Side-chain replacements in a nanobody against a GIY-YIG domain-containing protein

The target, a GIY-YIG domain-containing protein: MRNKRDTYVYELFDSRKIVYIGITDDLERREQEHLGEGKKFTSIRTMSPKLTKESALEREDERISQYQKGHNGRTPKYNKK

The starting nanobody, numbered sequentially rather than by an antibody scheme: QVQLVETGGGLVQAGGSLRLSCAASGNISNIIETGWFRQAPGKQRELVAAITSDGGIKYADSVKGRFTISRDNTKGSVYLQMNSLKPEDTAVYYCAASVKGRGNLLIRYWGRGTQVTVSS

Backbone model:
């Protein structure tokens, strides 16, 4: 269970702009949750193969940090600060 | 990038028919599945019908026997023929296209939607 590779790092896009960075073990369910919350996006894209949850969390954090370096410290539109 | 544009929505009386079209442009050669989803106000977006690149087809139970999905392989357009329409079919209809990239890369693209309204 702890070492199971079942987790994607993924991003939501509005055209070419990243609007959310997250992880999930069920891409379709998570996409439905985002749509139900009223988020506006034109695509969802996995950004990793399936990883352990621990590895996915680490990569998610690295990806958010990378985004912040290019955006004056801001997180993507739909990520909490 | 793939762009999807839905056309063919409108107002129709119960028992009537509409045909929706989904035009795809951009890097469309890697599309493995195209489908129609619909969303009524206050409800979750739900699958209506899908067609895979190898010709597999599935339908939601609520539309079986009334709706037909098809693809024009020369143009890459995907269609939804909707017959025997009911007020319960009223929703925004969205085209979605799924792409499988190298490794386990998965991408789903969405169109902006087209309104279908079925009056009683």

The site comprised a target strand (Thr42 to Thr46), its flanking loops, neighbouring Tyr8, and a helix bearing Glu28, Glu31, Gln32 and Leu35. The binder's CDR3 loop and framework Trp110 paired with the strand through backbone hydrogen bonds, while its framework Arg45 met the helix at Gln32 and Leu35. Every structure here, and every gain, loss or tie, was computed rather than measured. Each design was built from, and compared with, the best so far, called the incumbent.

1. L105G removed a CDR3 side chain that packed against target Arg45. The resulting binder was predicted to stick better than the starting design and became the incumbent. Gly105 only grazed target Thr46, so the benefit may have come from backbone freedom rather than contact.

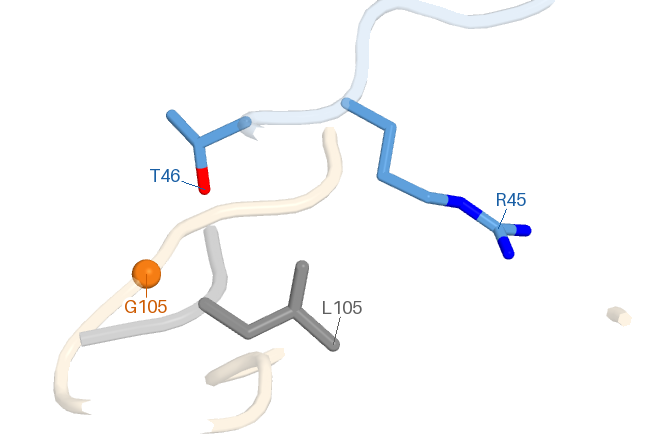
L105G beside target Arg45 and Thr46, with the old side chain gray, the new orange and target residues blue. Each close-up shows one of several predicted models, with close polar atoms joined by dashes; the text counts only contacts that most of the models share.

2. I107F put an aromatic ring in place of a CDR3 isoleucine that also rested on target Arg45. Binding was predicted to be far poorer. No reliable pose emerged, perhaps because the ring needed too much room beside the strand.

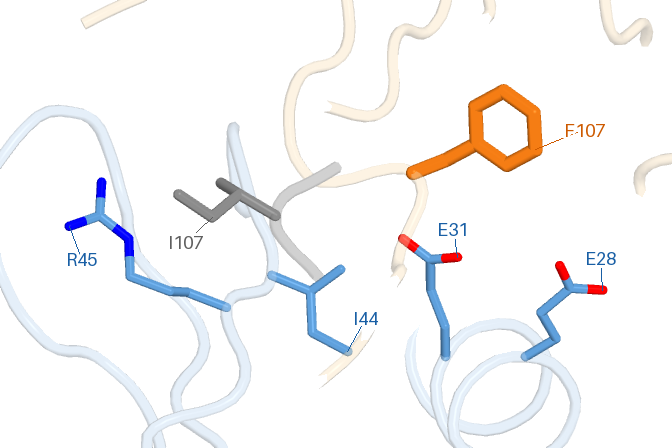
I107F overlaid on the earlier pose, with target Glu28, Glu31, Ile44 and Arg45.

3. I107M exchanged the same contact with target Arg45 for a longer, flexible side chain. The modelled interaction was strongly disfavoured, and the binder could not be placed with confidence. Hydrophobic character alone evidently did not suffice here.

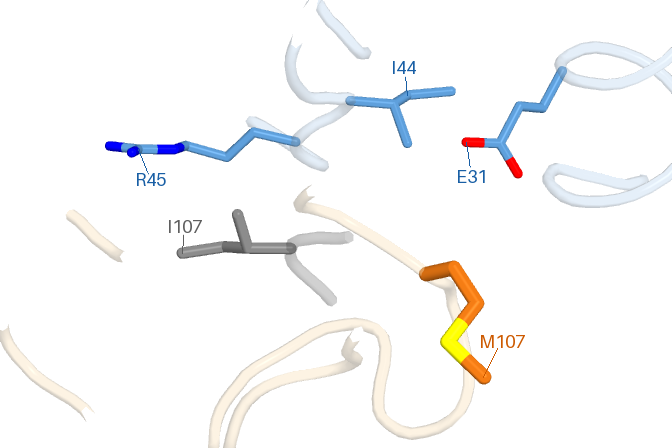
I107M overlaid on the earlier pose, with target Glu31, Ile44 and Arg45.

4. G103M+R108S altered two CDR3 residues. Gly103 brushed target Pro49, while Arg108 formed a salt bridge with Glu31 and a backbone hydrogen bond with Ile44. This binder was expected to hold far less well than the incumbent, and its pose was uncertain. Losing the charge pair was a plausible cause, but the added methionine could have contributed.

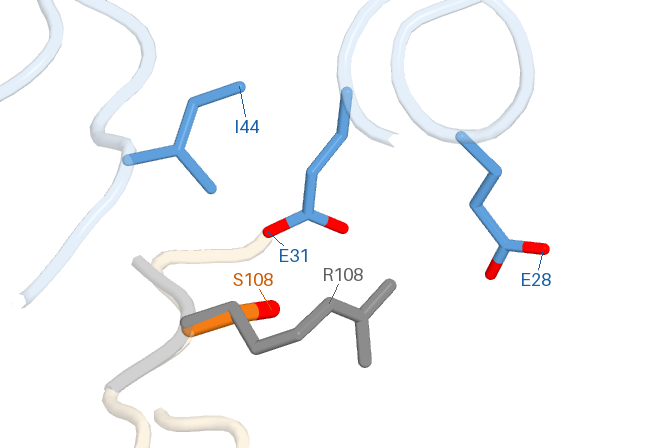
R108S overlaid on the earlier pose, with target Glu28, Glu31 and Ile44.

5. G105L+R108I restored leucine where glycine skimmed target Thr46 and replaced the arginine paired with Glu31. Predicted binding was much poorer, with no dependable pose. The starting design had accommodated Leu105, so suspicion fell mainly on Ile108, which cannot form a salt bridge.

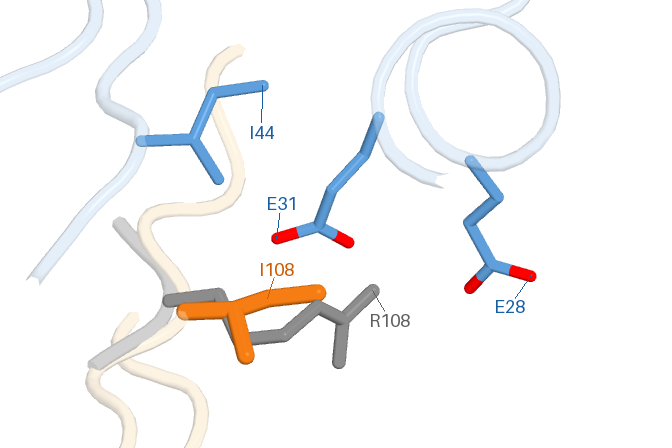
R108I overlaid on the earlier pose, with target Glu28, Glu31 and Ile44.

6. G105P exchanged the flexible glycine near target Thr46 for a ring that constrains the backbone. The computed interaction was heavily disfavoured, and no convincing complex formed. Proline lacks an amide hydrogen and may have prevented the loop from following the strand.

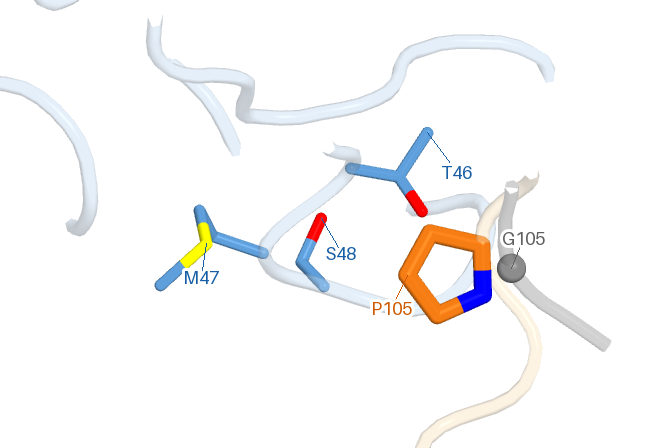
G105P overlaid on the earlier pose, with target Thr46, Met47 and Ser48.

7. R108H placed histidine at the position that engaged target Glu31 and Ile44. The binder was predicted to stick far more weakly, and its placement was unresolved. Shorter and mostly uncharged at neutral pH, histidine probably could not sustain the salt bridge.

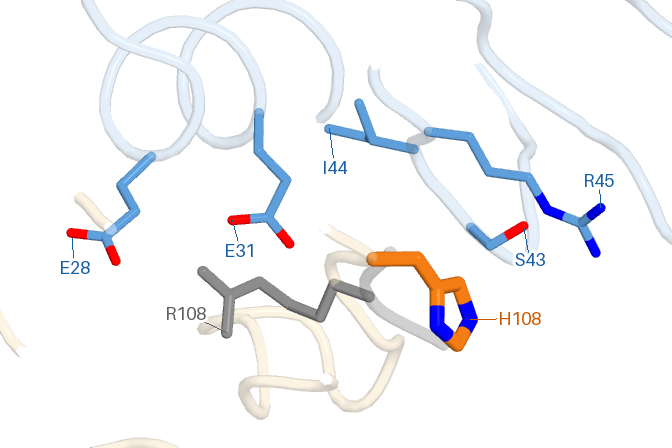
R108H with target Glu28, Glu31, Ser43, Ile44 and Arg45.

8. G105Y+R108L introduced a large ring at the glancing contact with target Thr46 and a hydrocarbon side chain opposite Glu31. Binding was expected to be far poorer, and no trustworthy pose was found. Crowding at 105, lost charge at 108, or both could have been responsible.

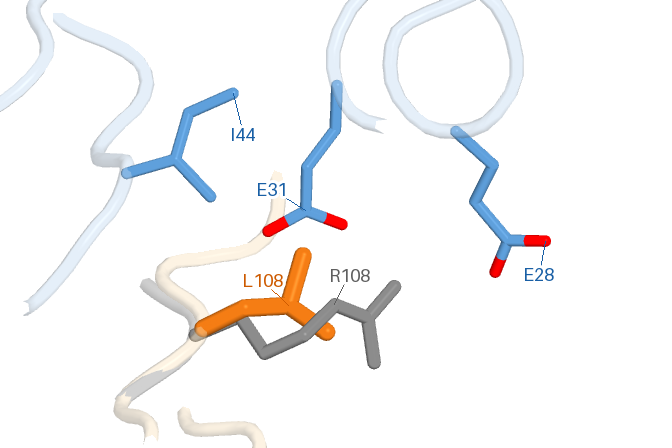
R108L overlaid on the earlier pose, with target Glu28, Glu31 and Ile44.

9. I57T+I107S made two isoleucines smaller and polar. Ile57, in CDR2, had no consistent target contact, whereas Ile107 lay against target Arg45. The modelled interaction was favoured, and this design became the incumbent. Thr57 still made no lasting contact, Ser107 kept the packing, and binder Leu106 regained a starting contact with target Tyr8. A smaller residue at 107 may have let the loop settle, although neither replacement was tested alone.

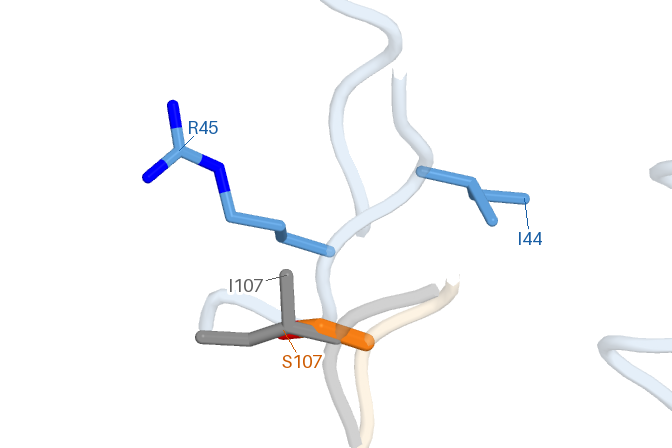
I107S with target Ile44 and Arg45.

10. R108H was tried on the new incumbent, whose arginine still bonded to target Glu31 and Ile44. This binder was predicted to hold much less well. His108 kept the Ile44 backbone bond and both packed against and hydrogen-bonded to Glu31, but the pose shifted and binder Leu106 lost target Tyr8. A hydrogen bond was apparently no substitute for the charge pair.

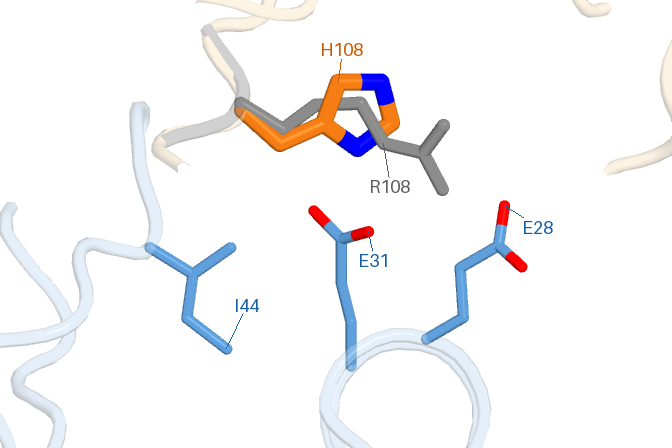
R108H with target Glu28, Glu31 and Ile44.

11. G105S+Y109S replaced the glycine grazing target Thr46 and a CDR3 tyrosine packed on Ser43. Predicted binding was comparable, and the incumbent stayed. Ser105 lightly touched Thr46, and Ser109 only brushed Thr42 and Ser43. The ring therefore seemed dispensable, unless the two replacements offset each other.

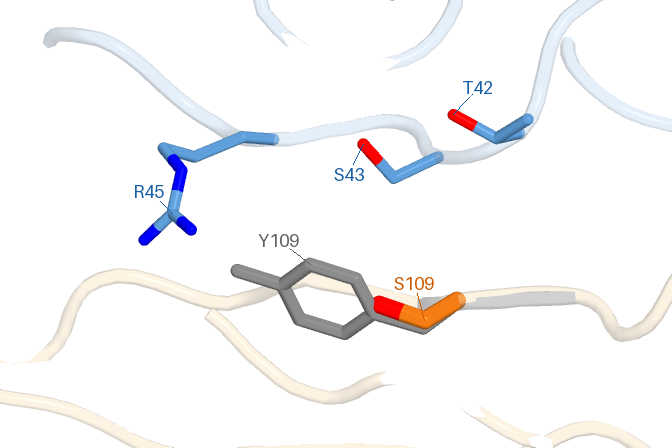
Y109S with target Thr42, Ser43 and Arg45.

12. Y109F removed just the hydroxyl from the ring resting on target Ser43. The computed interaction was essentially unaffected, so the replacement was not kept. Phe109 packed on the same residue, suggesting that the hydroxyl added little.

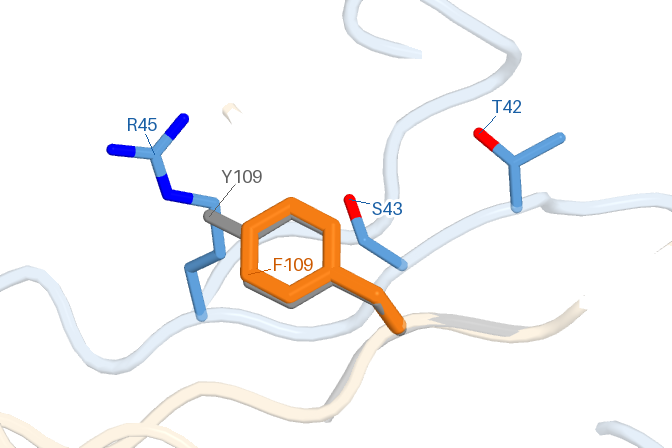
Y109F with target Thr42, Ser43 and Arg45.

13. L106P replaced a CDR3 leucine that packed on target Tyr8 and Leu27 and hydrogen-bonded through its backbone to Thr46. The binder was predicted to stick better and became the incumbent. Pro106 gave up Leu27 and the backbone-to-backbone bond, but retained Tyr8 and a hydrogen bond to Thr46. Binder Asn104 now packed against target Thr46, Met47 and Ser48, so proline may have fixed a bend that brought the preceding residues onto the target.

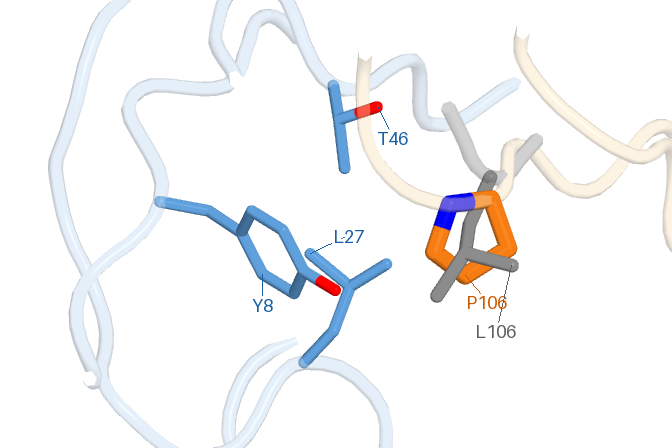
L106P with target Tyr8, Leu27 and Thr46.

14. G105S+S107N changed both neighbours of the proline. The Gly105 backbone now hydrogen-bonded to target Thr46 and Ser48, while Ser107 packed on Arg45 and bonded to the Thr46 backbone. Binding was expected to be far poorer. Asn107 kept those contacts and added a bond to Thr46, but Ser105 merely packed on Thr46, and binder Asn104 lost its packing. Serine at 105 had been tolerated in design 11, so either the loop now needed glycine or asparagine displaced it.

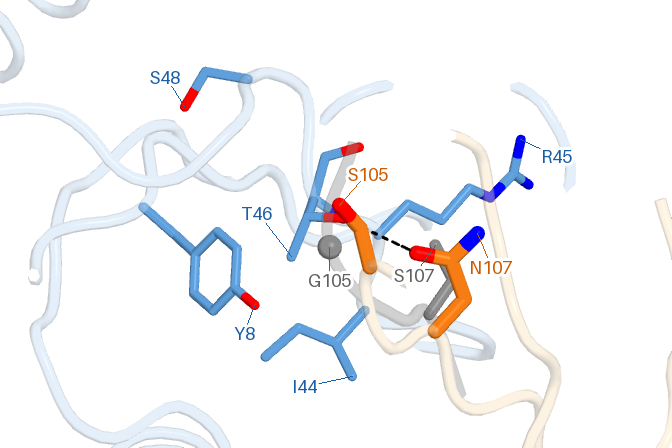
G105S+S107N with target Tyr8, Ile44, Arg45, Thr46 and Ser48.

15. S107M lengthened the side chain that touched target Arg45 and removed its hydrogen bond to the Thr46 backbone. The modelled interaction was strongly disfavoured, and no credible pose resulted. Together with designs 2 and 3, this suggested that space at 107 was limited.

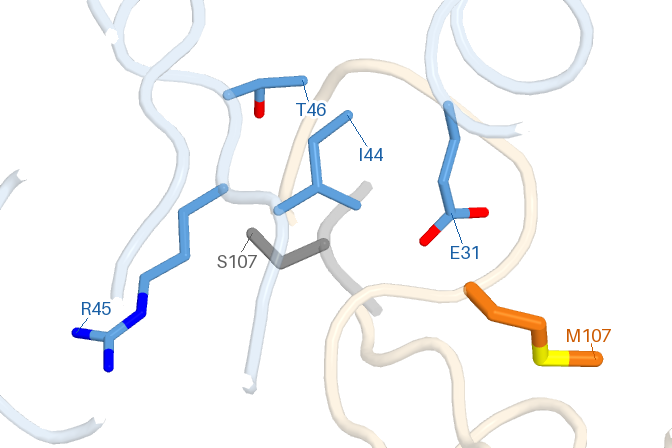
S107M overlaid on the earlier pose, with target Glu31, Ile44, Arg45 and Thr46.

16. R108L replaced an arginine that now formed salt bridges with both target Glu28 and Glu31, alongside its Ile44 backbone bond. The binder was predicted to stick far less well. It shifted, leaving Leu108 glancing off target Gln68. Binder Arg45 lost Gln32 and Leu35, and binder Asn104 lost Thr46, suggesting that Arg108 had anchored the whole arrangement.

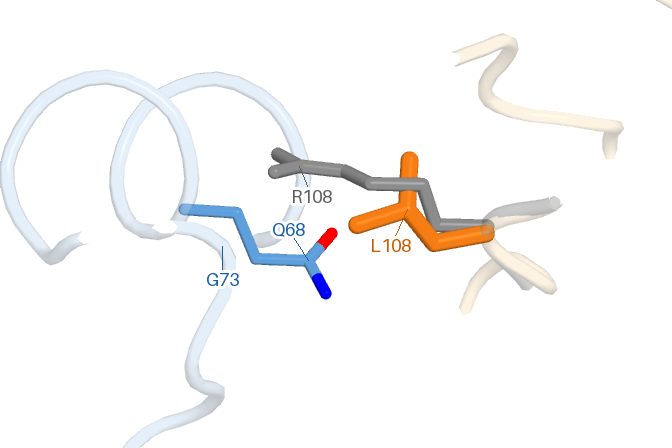
R108L with target Gln68 and Gly73, the old binder overlaid on the new pose.

Design 13 was the best overall, carrying I57T+L105G+L106P+I107S. It had a confidently modelled interface and was predicted to bind far better than the starting nanobody.

Its sequence: QVQLVETGGGLVQAGGSLRLSCAASGNISNIIETGWFRQAPGKQRELVAAITSDGGTKYADSVKGRFTISRDNTKGSVYLQMNSLKPEDTAVYYCAASVKGRGNGPSRYWGRGTQVTVSS

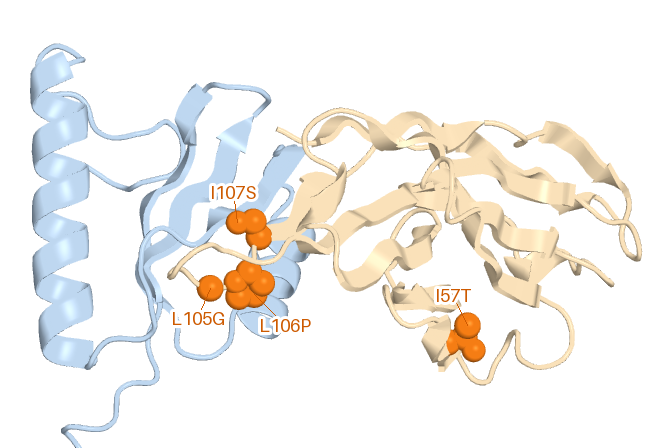
The final complex, with the target pale blue, the binder pale orange and side chains that differ from the start as orange spheres.

Against this target, the predictions favoured a CDR3 that followed the exposed strand through backbone hydrogen bonds and presented a long, positive side chain to Glu28 and Glu31. Binder Arg108 did both, and every design lacking it fared far worse. Framework Trp110, at target Glu31 and Thr42, and framework Arg45, at Gln32 and Leu35, also supported the interface, though neither was varied.

Along the loop, the predictions favoured glycine at 105, proline at 106 against target Tyr8, and a compact residue such as serine at 107, an arrangement in which binder Asn104 lay against target Thr46 to Ser48. Position 109 appeared permissive, and the contribution of Thr57 remained unresolved. The replacements to avoid were proline or added bulk at 105, long or aromatic side chains at 107, and any that removed the charge at 108.